# Tuning an antibody against a biotin/lipoyl attachment protein

Target, a biotin/lipoyl attachment protein from Corynebacterium: MKICAPFAGIVRYHVAPGQMVATGDVLATVEAVKLEAPVAAPGPGTIGKLGTDDFADVVGGDELLTLEAGEERP

Starting antibody Fv: VH: QVQLEQSGAEVKKPGSSVKVSCKASGPTFDLSYISWVRQAPGQGLEWMGRILPLVSYTNYAQKFQGRVTFTADKSTATSYMELRSLKSEDTAVYYCARRPIGSVIFAMDVWGLGTTVTVSS VL: DIVMTQSPLSLPVIPGEPASISCRSSQSLLYGNGNNYLDWYLQKPGQSPQLLIYLGSNRASGVPDRFSGSGSGTDFTLTISRVEAEDVGVYYCLQQAQAPPLTFGGGTKLEIK

Computed backbone of the complex, before any changes:
């Protein structure tokens, strides 16, 4: 599952590849001039790859990271 | 190594507020979720919410939304829980507990000793 | 909210004998990364809760190997192979998959007969 930037800004990552997360955990923040938003995990999973570097410029819809196996299993 | 030191017992009147502190000793305060969990006398554990001090990100259980505020002061490694409009059913022991981020231990591995809050007329 | 149901509510045991405590979740805690997002905690009389088991089956540091966690998905069991007097207290399961809220089971009180 791809996790994308909500708007243009500078990304700061708070997770690393291989890290476990649960629903609601903060993955990154995206900071614009008058707006800073956390990007939270939509479900449990393991962080795959980061789409860019820490402090990189992004635009809305850019891939920030992948969340592997983010859905519950029966 | 890591310890969570909580503030002392409080006796409060209905309608007032209480603010409980939770000071971390040791490294990585801002790299942990700090949860607040309460336990009424003779009852089980009830999760109230959490804060990530690194970015001041909070999640509140719906039951407490609007009545509780979590804050953190990174310079003193201290988290705070303020519960407003106190009622007698808010009488409980209030615990803080941490879950480190980036650890293989995905759990609340360190707990404070608890702060007894008594709400009575 | 994920509902956590523990049984039994009270469990009297003779020292040296095994004990088992059940925890059931209202939805699967097993996710595609192969992890069960389920913890076990013990609250000894007059003490704070302490972590016993995380991610369904991993013992926390310093926890004796007579404690084991098993199960997957919606059904989990904490087993004590030989109960000791120091094991008395209330055991809680907790789901770590989804917040807000994180949810505890109702607790199981372990007592010595």
């Amino acid at each position: 599952m791809k996790i994308c930037a909500p708007f243009a800004g500078i990304v700061r990552y708070h997770v690393a590849p291989g890290q476990m997360v649960a629903t609601g955990d903060v993955l990154a923040t995206v900071e614009a001039v008058k707006l800073e938003a956390p990007v939270a995990a939509p479900g449990p999973g393991t962080i795959g790859k980061l789409g860019t570097d820490d402090f990189a410029d992004v635009v809305g819809g850019d891939e920030l990271l992948t969340l592997e196996a983010g859905e519950e299993r029966p | 190594q890591v310890q969570l030191e909580q503030s002392g017992a409080e006796v409060k009147k209905p309608g007032s507020s209480v603010k409980v502190s939770c000071k971390a000793s040791g490294p990585t305060f801002d790299l942990s979720y700090i949860s607040w969990v309460r336990q009424a006398p003779g009852q089980g554990l009830e999760w109230m919410g959490r804060i990530l001090p690194l970015v001041s990100y909070t999640n509140y259980a719906q039951k407490f939304q609007g009545r509780v505020t979590f804050t953190a002061d990174k310079s003193t490694a201290t988290s705070y829980m303020e519960l407003r409009s106190l009622k007698s059913e808010d009488t409980a022991v209030y615990y803080c507990a941490r879950r480190p981020i980036g650890s293989v231990i995905f759990a609340m591995d360190v707990w404070g000793l608890g702060t007894t809050v008594t709400v009575s007329s | 909210d994920i509902v956590m149901t523990q049984s039994p509510l009270s469990l009297p045991v003779i020292p040296g004998e095994p004990a088992s405590i059940s925890c059931r979740s209202s939805q699967s805690l097993l996710y595609g990364n192969g992890n069960n997002y389920l913890d076990w905690y013990l609250q000894k009389p007059g003490q704070s809760p302490q972590l016993l088991i995380y991610l369904g089956s991993n013992r926390a540091s310093g926890v004796p190997d007579r404690f084991s966690g098993s199960g997957s998905g919606t059904d989990f069991t904490l087993t004590i192979s030989r109960v000791e007097a120091e094991d008395v207290g209330v055991y809680y399961c907790l789901q770590q998959a989804q917040a807000p809220p994180l949810t505890f089971g109702g607790g199981t009180k372990l007592e010595i007969k």

The prefixes H: and L: mark the antibody's heavy and light chains, and unprefixed residues belong to the target. Numbering is sequential along each chain.

The site centred on target residues Q19 to V26, a strand running into a loop. The heavy chain gripped D25 and V26, both chains met the hydrophobic stretch M20 to A22, and CDR-L1 covered P44 to T46 and the tail at E71 to R73. All structures and binding outcomes here were computed rather than measured. Each variant was made from, and compared with, the baseline, meaning the best design so far.

## 1. L:Y37W

L:Y37W appeared to impair predicted binding severely. In CDR-L1, the tyrosine had rested against M20, A22 and P44 while hydrogen bonding to the V21 backbone. Tryptophan kept that packing but lost the bond, and L:N33 and L:N35 stopped packing against G45 and M20, respectively. The larger ring, lacking a hydroxyl, probably fitted this spot poorly.

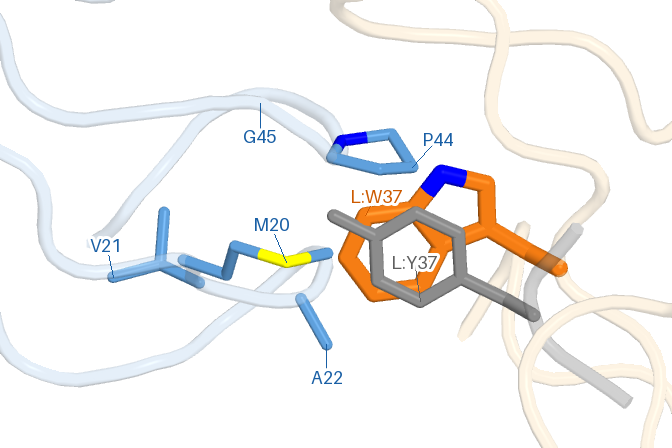
L:Y37W beside M20, V21, A22 and P44, with the old side chain gray, the new one orange and target residues blue. Only one of the repeated predictions is pictured each time, with dashes for its possible hydrogen bonds; the text counts only contacts that most of the models share.

## 2. H:F106Q/L:L30K/L:N33G/L:A97V

Following H:F106Q/L:L30K/L:N33G/L:A97V, the complex showed greatly impaired predicted binding. No reliable pose emerged, so the new contacts were unknown. Previously, H:F106 had covered M20 to A22, L:N33 had hydrogen bonded to T46, and the backbones of L:L30 and L:A97 had bonded to R73 and T23, respectively. Losing the hydrophobic ring may have hurt, but no mutation could be singled out.

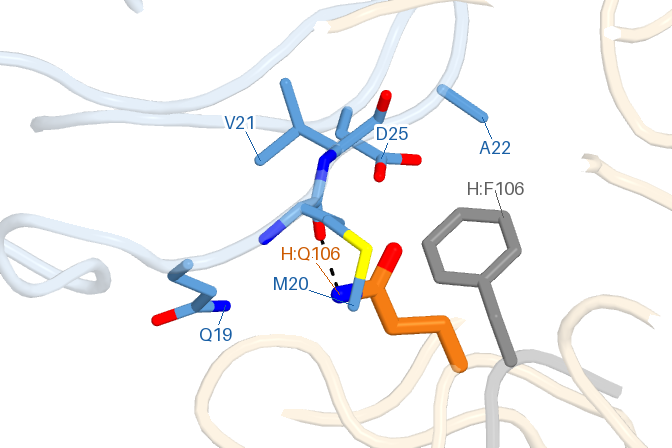
H:F106Q with target residues M20, V21, A22 and D25.

## 3. H:Y57F

The H:Y57F variant showed better predicted binding and became the baseline. Either ring at this CDR-H2 position lay against V26 and P38, so the contacts did not explain the gain. Possibly the hydroxyl was a liability beside these nonpolar side chains, since shielding a polar group from water costs energy unless it finds a partner.

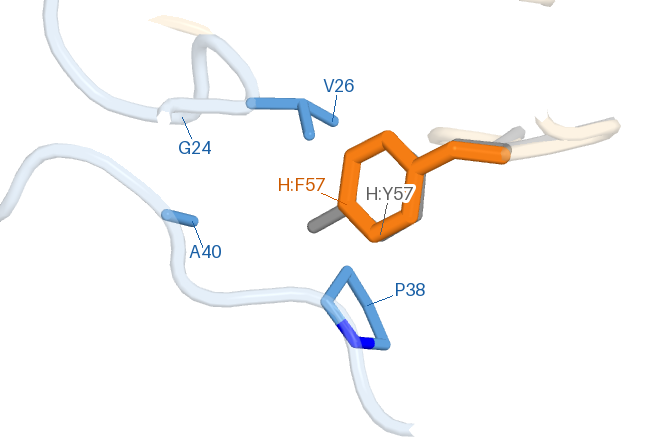
H:Y57F next to V26 and P38.

## 4. H:L31R/H:G102N/L:Y31F

Computationally, the binder carrying H:L31R/H:G102N/L:Y31F bound more favorably than the baseline, and all three mutations were carried forward. In CDR-H3, glycine had only grazed Q19, whereas H:N102 hydrogen bonded to it, as did the neighbouring H:I101 backbone. L:F31 kept the tyrosine's packing with P44 and E72, though not E71. Neither residue at H:31 had a lasting target contact. Elsewhere, H:V55 eased off H14 and L:Q98 off T23. The gain could be assigned only to the set.

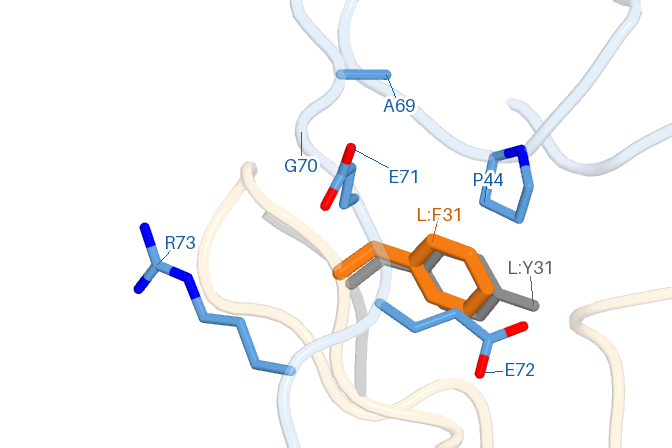
L:Y31F near P44, E71 and E72.

## 5. H:N59T/L:Y37F/L:A97H

H:N59T/L:Y37F/L:A97H appeared to weaken binding in the model. Without its hydroxyl, L:F37 lost the hydrogen bonds to the V21 and G45 backbones and packed only against P44. L:H97 gave up the backbone bond to T23, and H:T59 lost a faint contact with G24. Bonds from L:S28 and L:L30 to the target's tail also disappeared. New packing by H:I101 and L:F31 apparently could not make up for the lost hydrogen bonding.

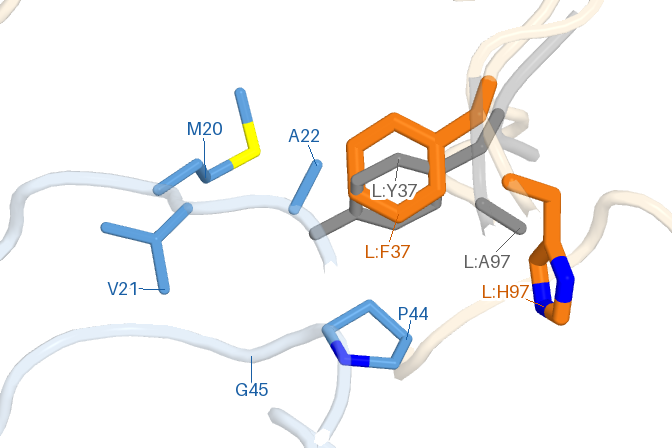
L:Y37F/L:A97H with M20, V21, P44 and G45.

## 6. H:F57V/H:I105E/L:N35Q/L:Q98E

Following H:F57V/H:I105E/L:N35Q/L:Q98E, the complex showed improved predicted binding, and this variant became the baseline. Valine at H:57 still reached V26 and P38, so that contact needed no ring. L:Q35 stayed against M20, L:E98 still only brushed T23, and H:105 remained without a steady partner. H:N102 now packed against Q19, while L:S28 lost a backbone bond to E72. These modest shifts offered no clear reason for the improvement.

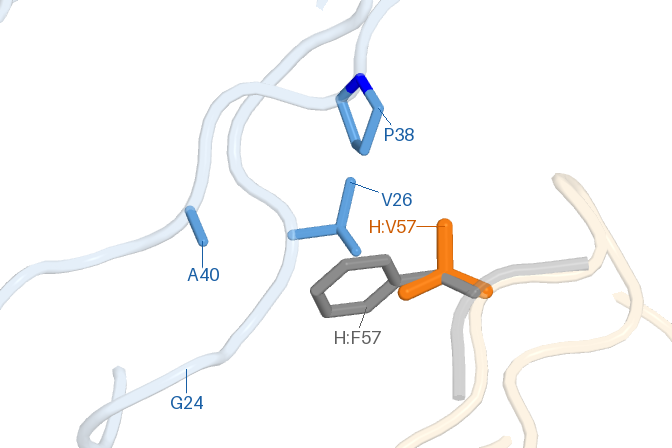
H:F57V beside V26 and P38.

## 7. H:N102G

The H:N102G variant showed essentially unchanged predicted binding, and the baseline kept its asparagine. Restoring glycine left only a glancing contact with Q19, removed the H:I101 backbone bond to it, and ended L:L30's packing against R73. The Q19 contacts therefore seemed dispensable in this background, a warning against crediting them for the gain in variant 4.

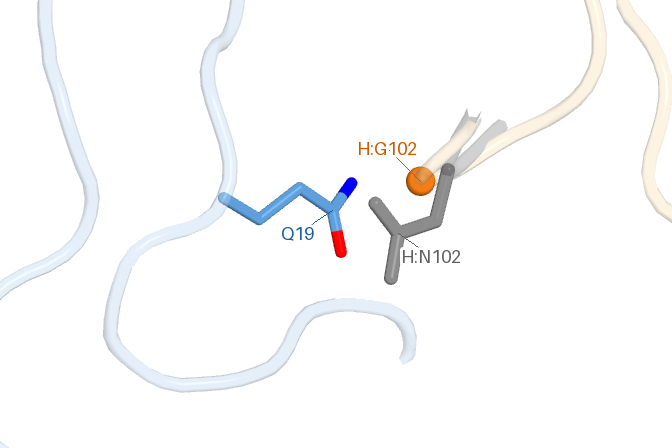
H:N102G next to Q19.

## 8. H:N102Y/L:Q27N/L:A97D

Computationally, the binder carrying H:N102Y/L:Q27N/L:A97D bound less favorably than the baseline. H:Y102 reached beyond Q19 to H14 and V15, hydrogen bonding to the H14 backbone. L:D97 kept the bond to T23 and added a salt bridge to R73. Meanwhile, L:N27 lost a marginal contact with E72, and L:L30 no longer packed against R73. The contacts did not readily explain the decline, although stripping water from the new charge may have been costly.

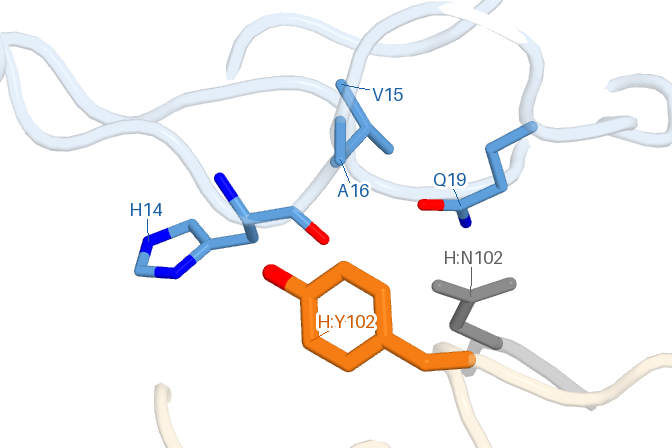
H:N102Y among H14, V15, A16 and Q19.

## 9. H:Y33I/H:F106W/L:S28N

H:Y33I/H:F106W/L:S28N appeared to impair modelled binding sharply. H:Y33 in CDR-H1 had lain against D25 and hydrogen bonded to the V26 backbone, whereas isoleucine scarcely reached D25. H:W106 retained the packing on M20 to A22 and added a bond to the M20 backbone. L:N28 shifted from E72 to P74, and L:G32 lost its backbone bond to A69. Removing the tyrosine was a plausible cause, though it was not tested alone.

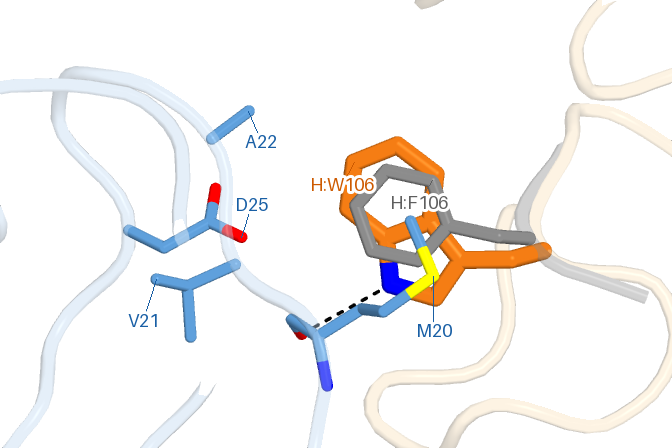
H:F106W with M20, V21, A22 and D25.

## 10. H:Y33A/H:F106L/L:L30V/L:Y37L

Following H:Y33A/H:F106L/L:L30V/L:Y37L, predicted binding fell steeply, and the antibody could not be placed with confidence. In the baseline, H:Y33, H:F106 and L:Y37 had lined the stretch from M20 to V26, while L:L30 held R73. Every replacement was hydrophobic, which suggested that nonpolar character alone could not stand in for the original shapes and the tyrosine hydroxyls.

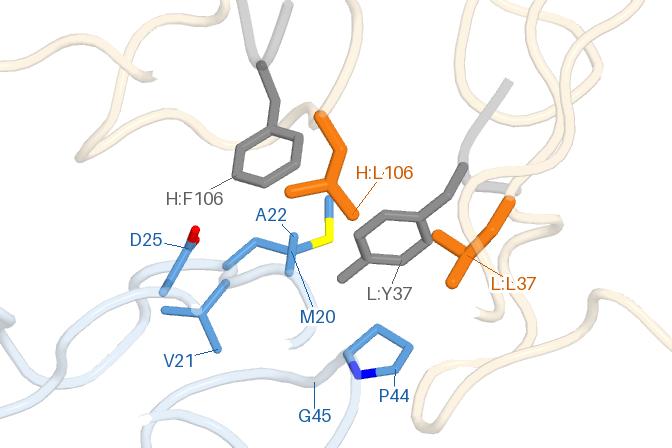
H:F106L/L:Y37L with M20, V21, A22, D25 and P44.

## 11. H:Y33F/L:S28G/L:L30F/L:A97P

The H:Y33F/L:S28G/L:L30F/L:A97P variant showed much poorer predicted binding. H:F33 stayed against D25 but had no hydroxyl to bond with V26. L:G28 lost the packing with E72, and L:F30 lost both the packing and the backbone bond with R73. L:P97 still bonded to T23 and gained contact with P44. The damage thus seemed likelier to lie at H:33 or along the target's tail.

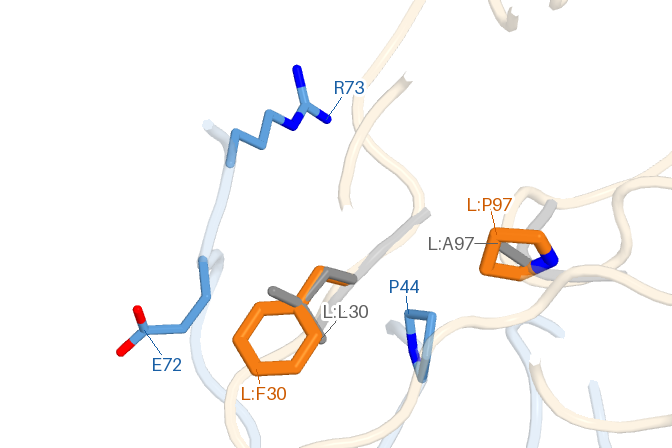
L:A97P/L:L30F near P44, E72 and R73.

## 12. H:F106R

Computationally, the binder carrying H:F106R bound unfavorably compared with the baseline. Arginine lay along M20 to A22 as phenylalanine had, and added a salt bridge to D25. Although H:R31 and H:I101 gained contacts with H14, packing was lost between H:Y33 and D25, H:N102 and Q19, and L:Y37 and M20. In the baseline, D25 already paired with H:R50 and H:R99, so another positive charge probably offered little while suiting the hydrophobic patch less well.

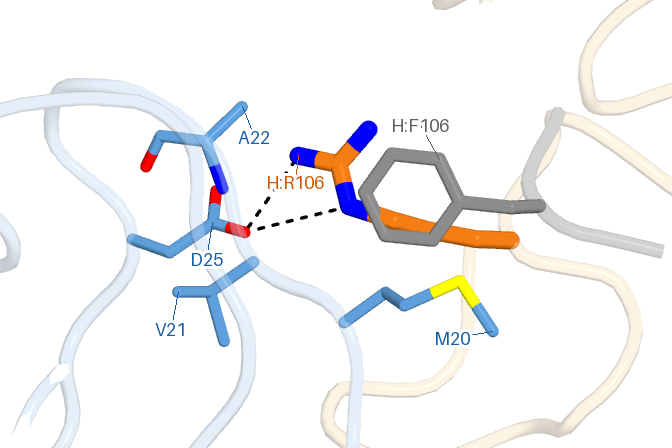
H:F106R beside M20, V21, A22 and D25.

## 13. H:L54H/H:I101R/L:L30T/L:N33F

H:L54H/H:I101R/L:L30T/L:N33F appeared to reduce predicted binding greatly. H:H54 added a hydrogen bond to its packing with H14, and H:R101 kept the backbone bond to Q19. However, L:T30 let go of R73, and L:F33 exchanged the T46 hydrogen bond and G45 contact for packing against T46 and E68. H:V55 and H:N102 also lost packing with V26 and Q19, respectively. A disrupted CDR-L1 was one reasonable explanation.

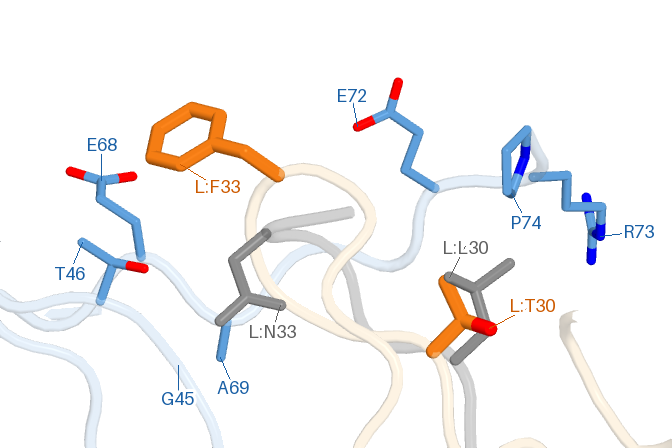
L:N33F/L:L30T with G45, T46, E68, E72 and R73.

## 14. H:R50D/L:Y37K/L:L55Y

Following H:R50D/L:Y37K/L:L55Y, the complex showed far weaker computed binding and had no trustworthy pose. H:R50 had formed a salt bridge with D25 and bonded to the G24 backbone, so aspartate would be expected to turn attraction into repulsion. L:Y37K put a charge where a ring had met M20, A22 and P44, and L:L55Y enlarged another neighbour of M20. Any of these could have contributed.

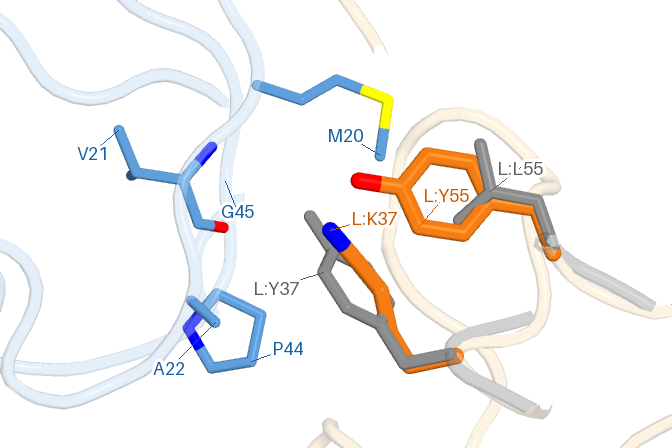
L:Y37K/L:L55Y laid onto the earlier design's pose, near M20, A22 and P44.

## 15. H:L54D/H:V55P/H:F106V/L:S28T

The H:L54D/H:V55P/H:F106V/L:S28T variant showed far poorer modelled binding. H:D54 lost H14, and H:P55 kept H14 and T29 but lost V26. H:V106 reached only M20, leaving V21 and A22, while L:T28 came away from E72. Packing by H:N102, L:L30 and L:Y37 also diminished. The decline probably reflected this widespread thinning of the interface.

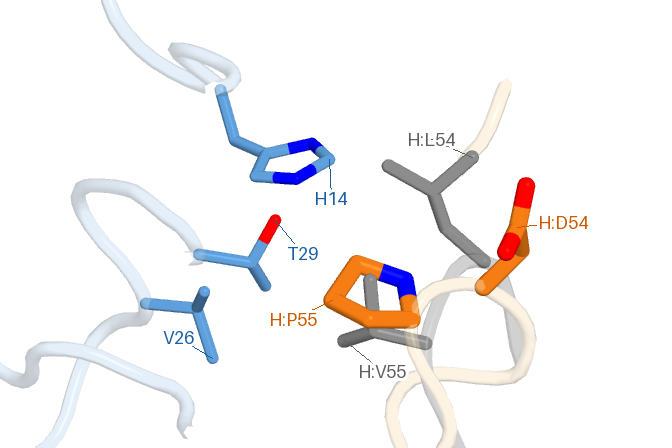
H:V55P/H:L54D with H14, V26 and T29.

## 16. L:L55I

Computationally, the binder carrying L:L55I bound comparably to the baseline, so leucine was retained. Both isomers rested against M20 from CDR-L2, suggesting that this contact tolerated a change in branching. H:N102 stopped packing against Q19, again without evident cost.

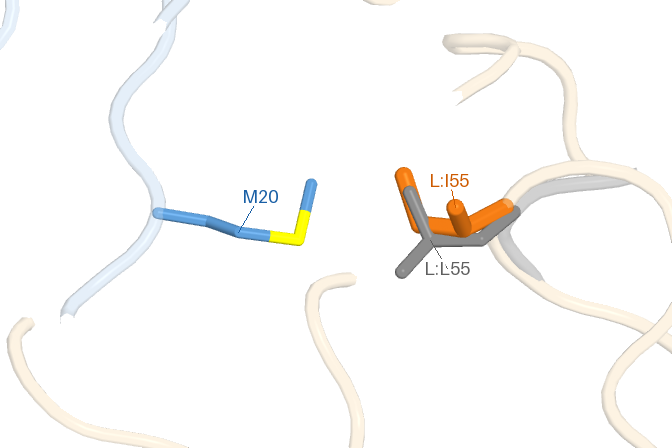
L:L55I next to M20.

## The resulting design and its lessons

The best design was variant 6, which carried H:L31R/H:Y57V/H:G102N/H:I105E/L:Y31F/L:N35Q/L:Q98E relative to the start. It was predicted to bind far better than the starting antibody, with a confidently modelled interface.

Final sequence: VH: QVQLEQSGAEVKKPGSSVKVSCKASGPTFDRSYISWVRQAPGQGLEWMGRILPLVSVTNYAQKFQGRVTFTADKSTATSYMELRSLKSEDTAVYYCARRPINSVEFAMDVWGLGTTVTVSS VL: DIVMTQSPLSLPVIPGEPASISCRSSQSLLFGNGQNYLDWYLQKPGQSPQLLIYLGSNRASGVPDRFSGSGSGTDFTLTISRVEAEDVGVYYCLQQAEAPPLTFGGGTKLEIK

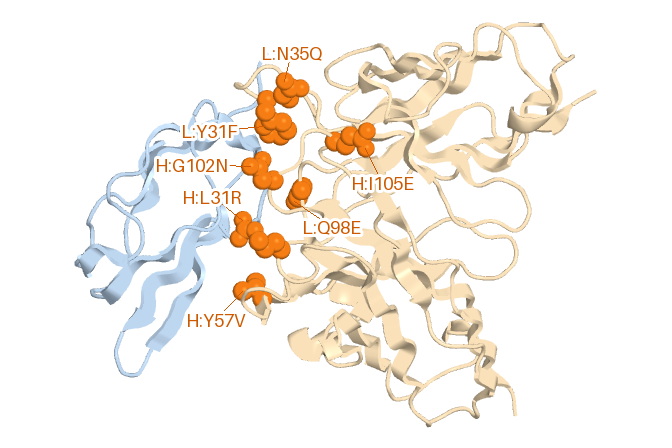
The whole final complex, with the target pale blue, the binder pale orange and side chains that differ from the start as orange spheres.

At the centre of the site, the predictions favored tyrosine at L:37, combining packing with hydrogen bonds to the target backbone, and phenylalanine at H:106 over M20 to A22. Single mutations supported both choices. Evidence from combined mutations also favored tyrosine at H:33 to reach the V26 backbone, arginine at H:50 opposite D25, leucine at L:30 against R73 and asparagine at L:33 to bond with T46. H:R99 also paired with D25 but was never varied.

There was more freedom at the edges. The predictions preferred a nonpolar side chain at H:57 against V26 and P38, and accepted leucine or isoleucine at L:55 and asparagine or glycine at H:102. They disfavored replacing the hydrogen-bonding tyrosines, placing charge on the M20 patch and loosening CDR-L1 from the target's tail. Variants that added a salt bridge while losing established packing were also predicted to bind less well.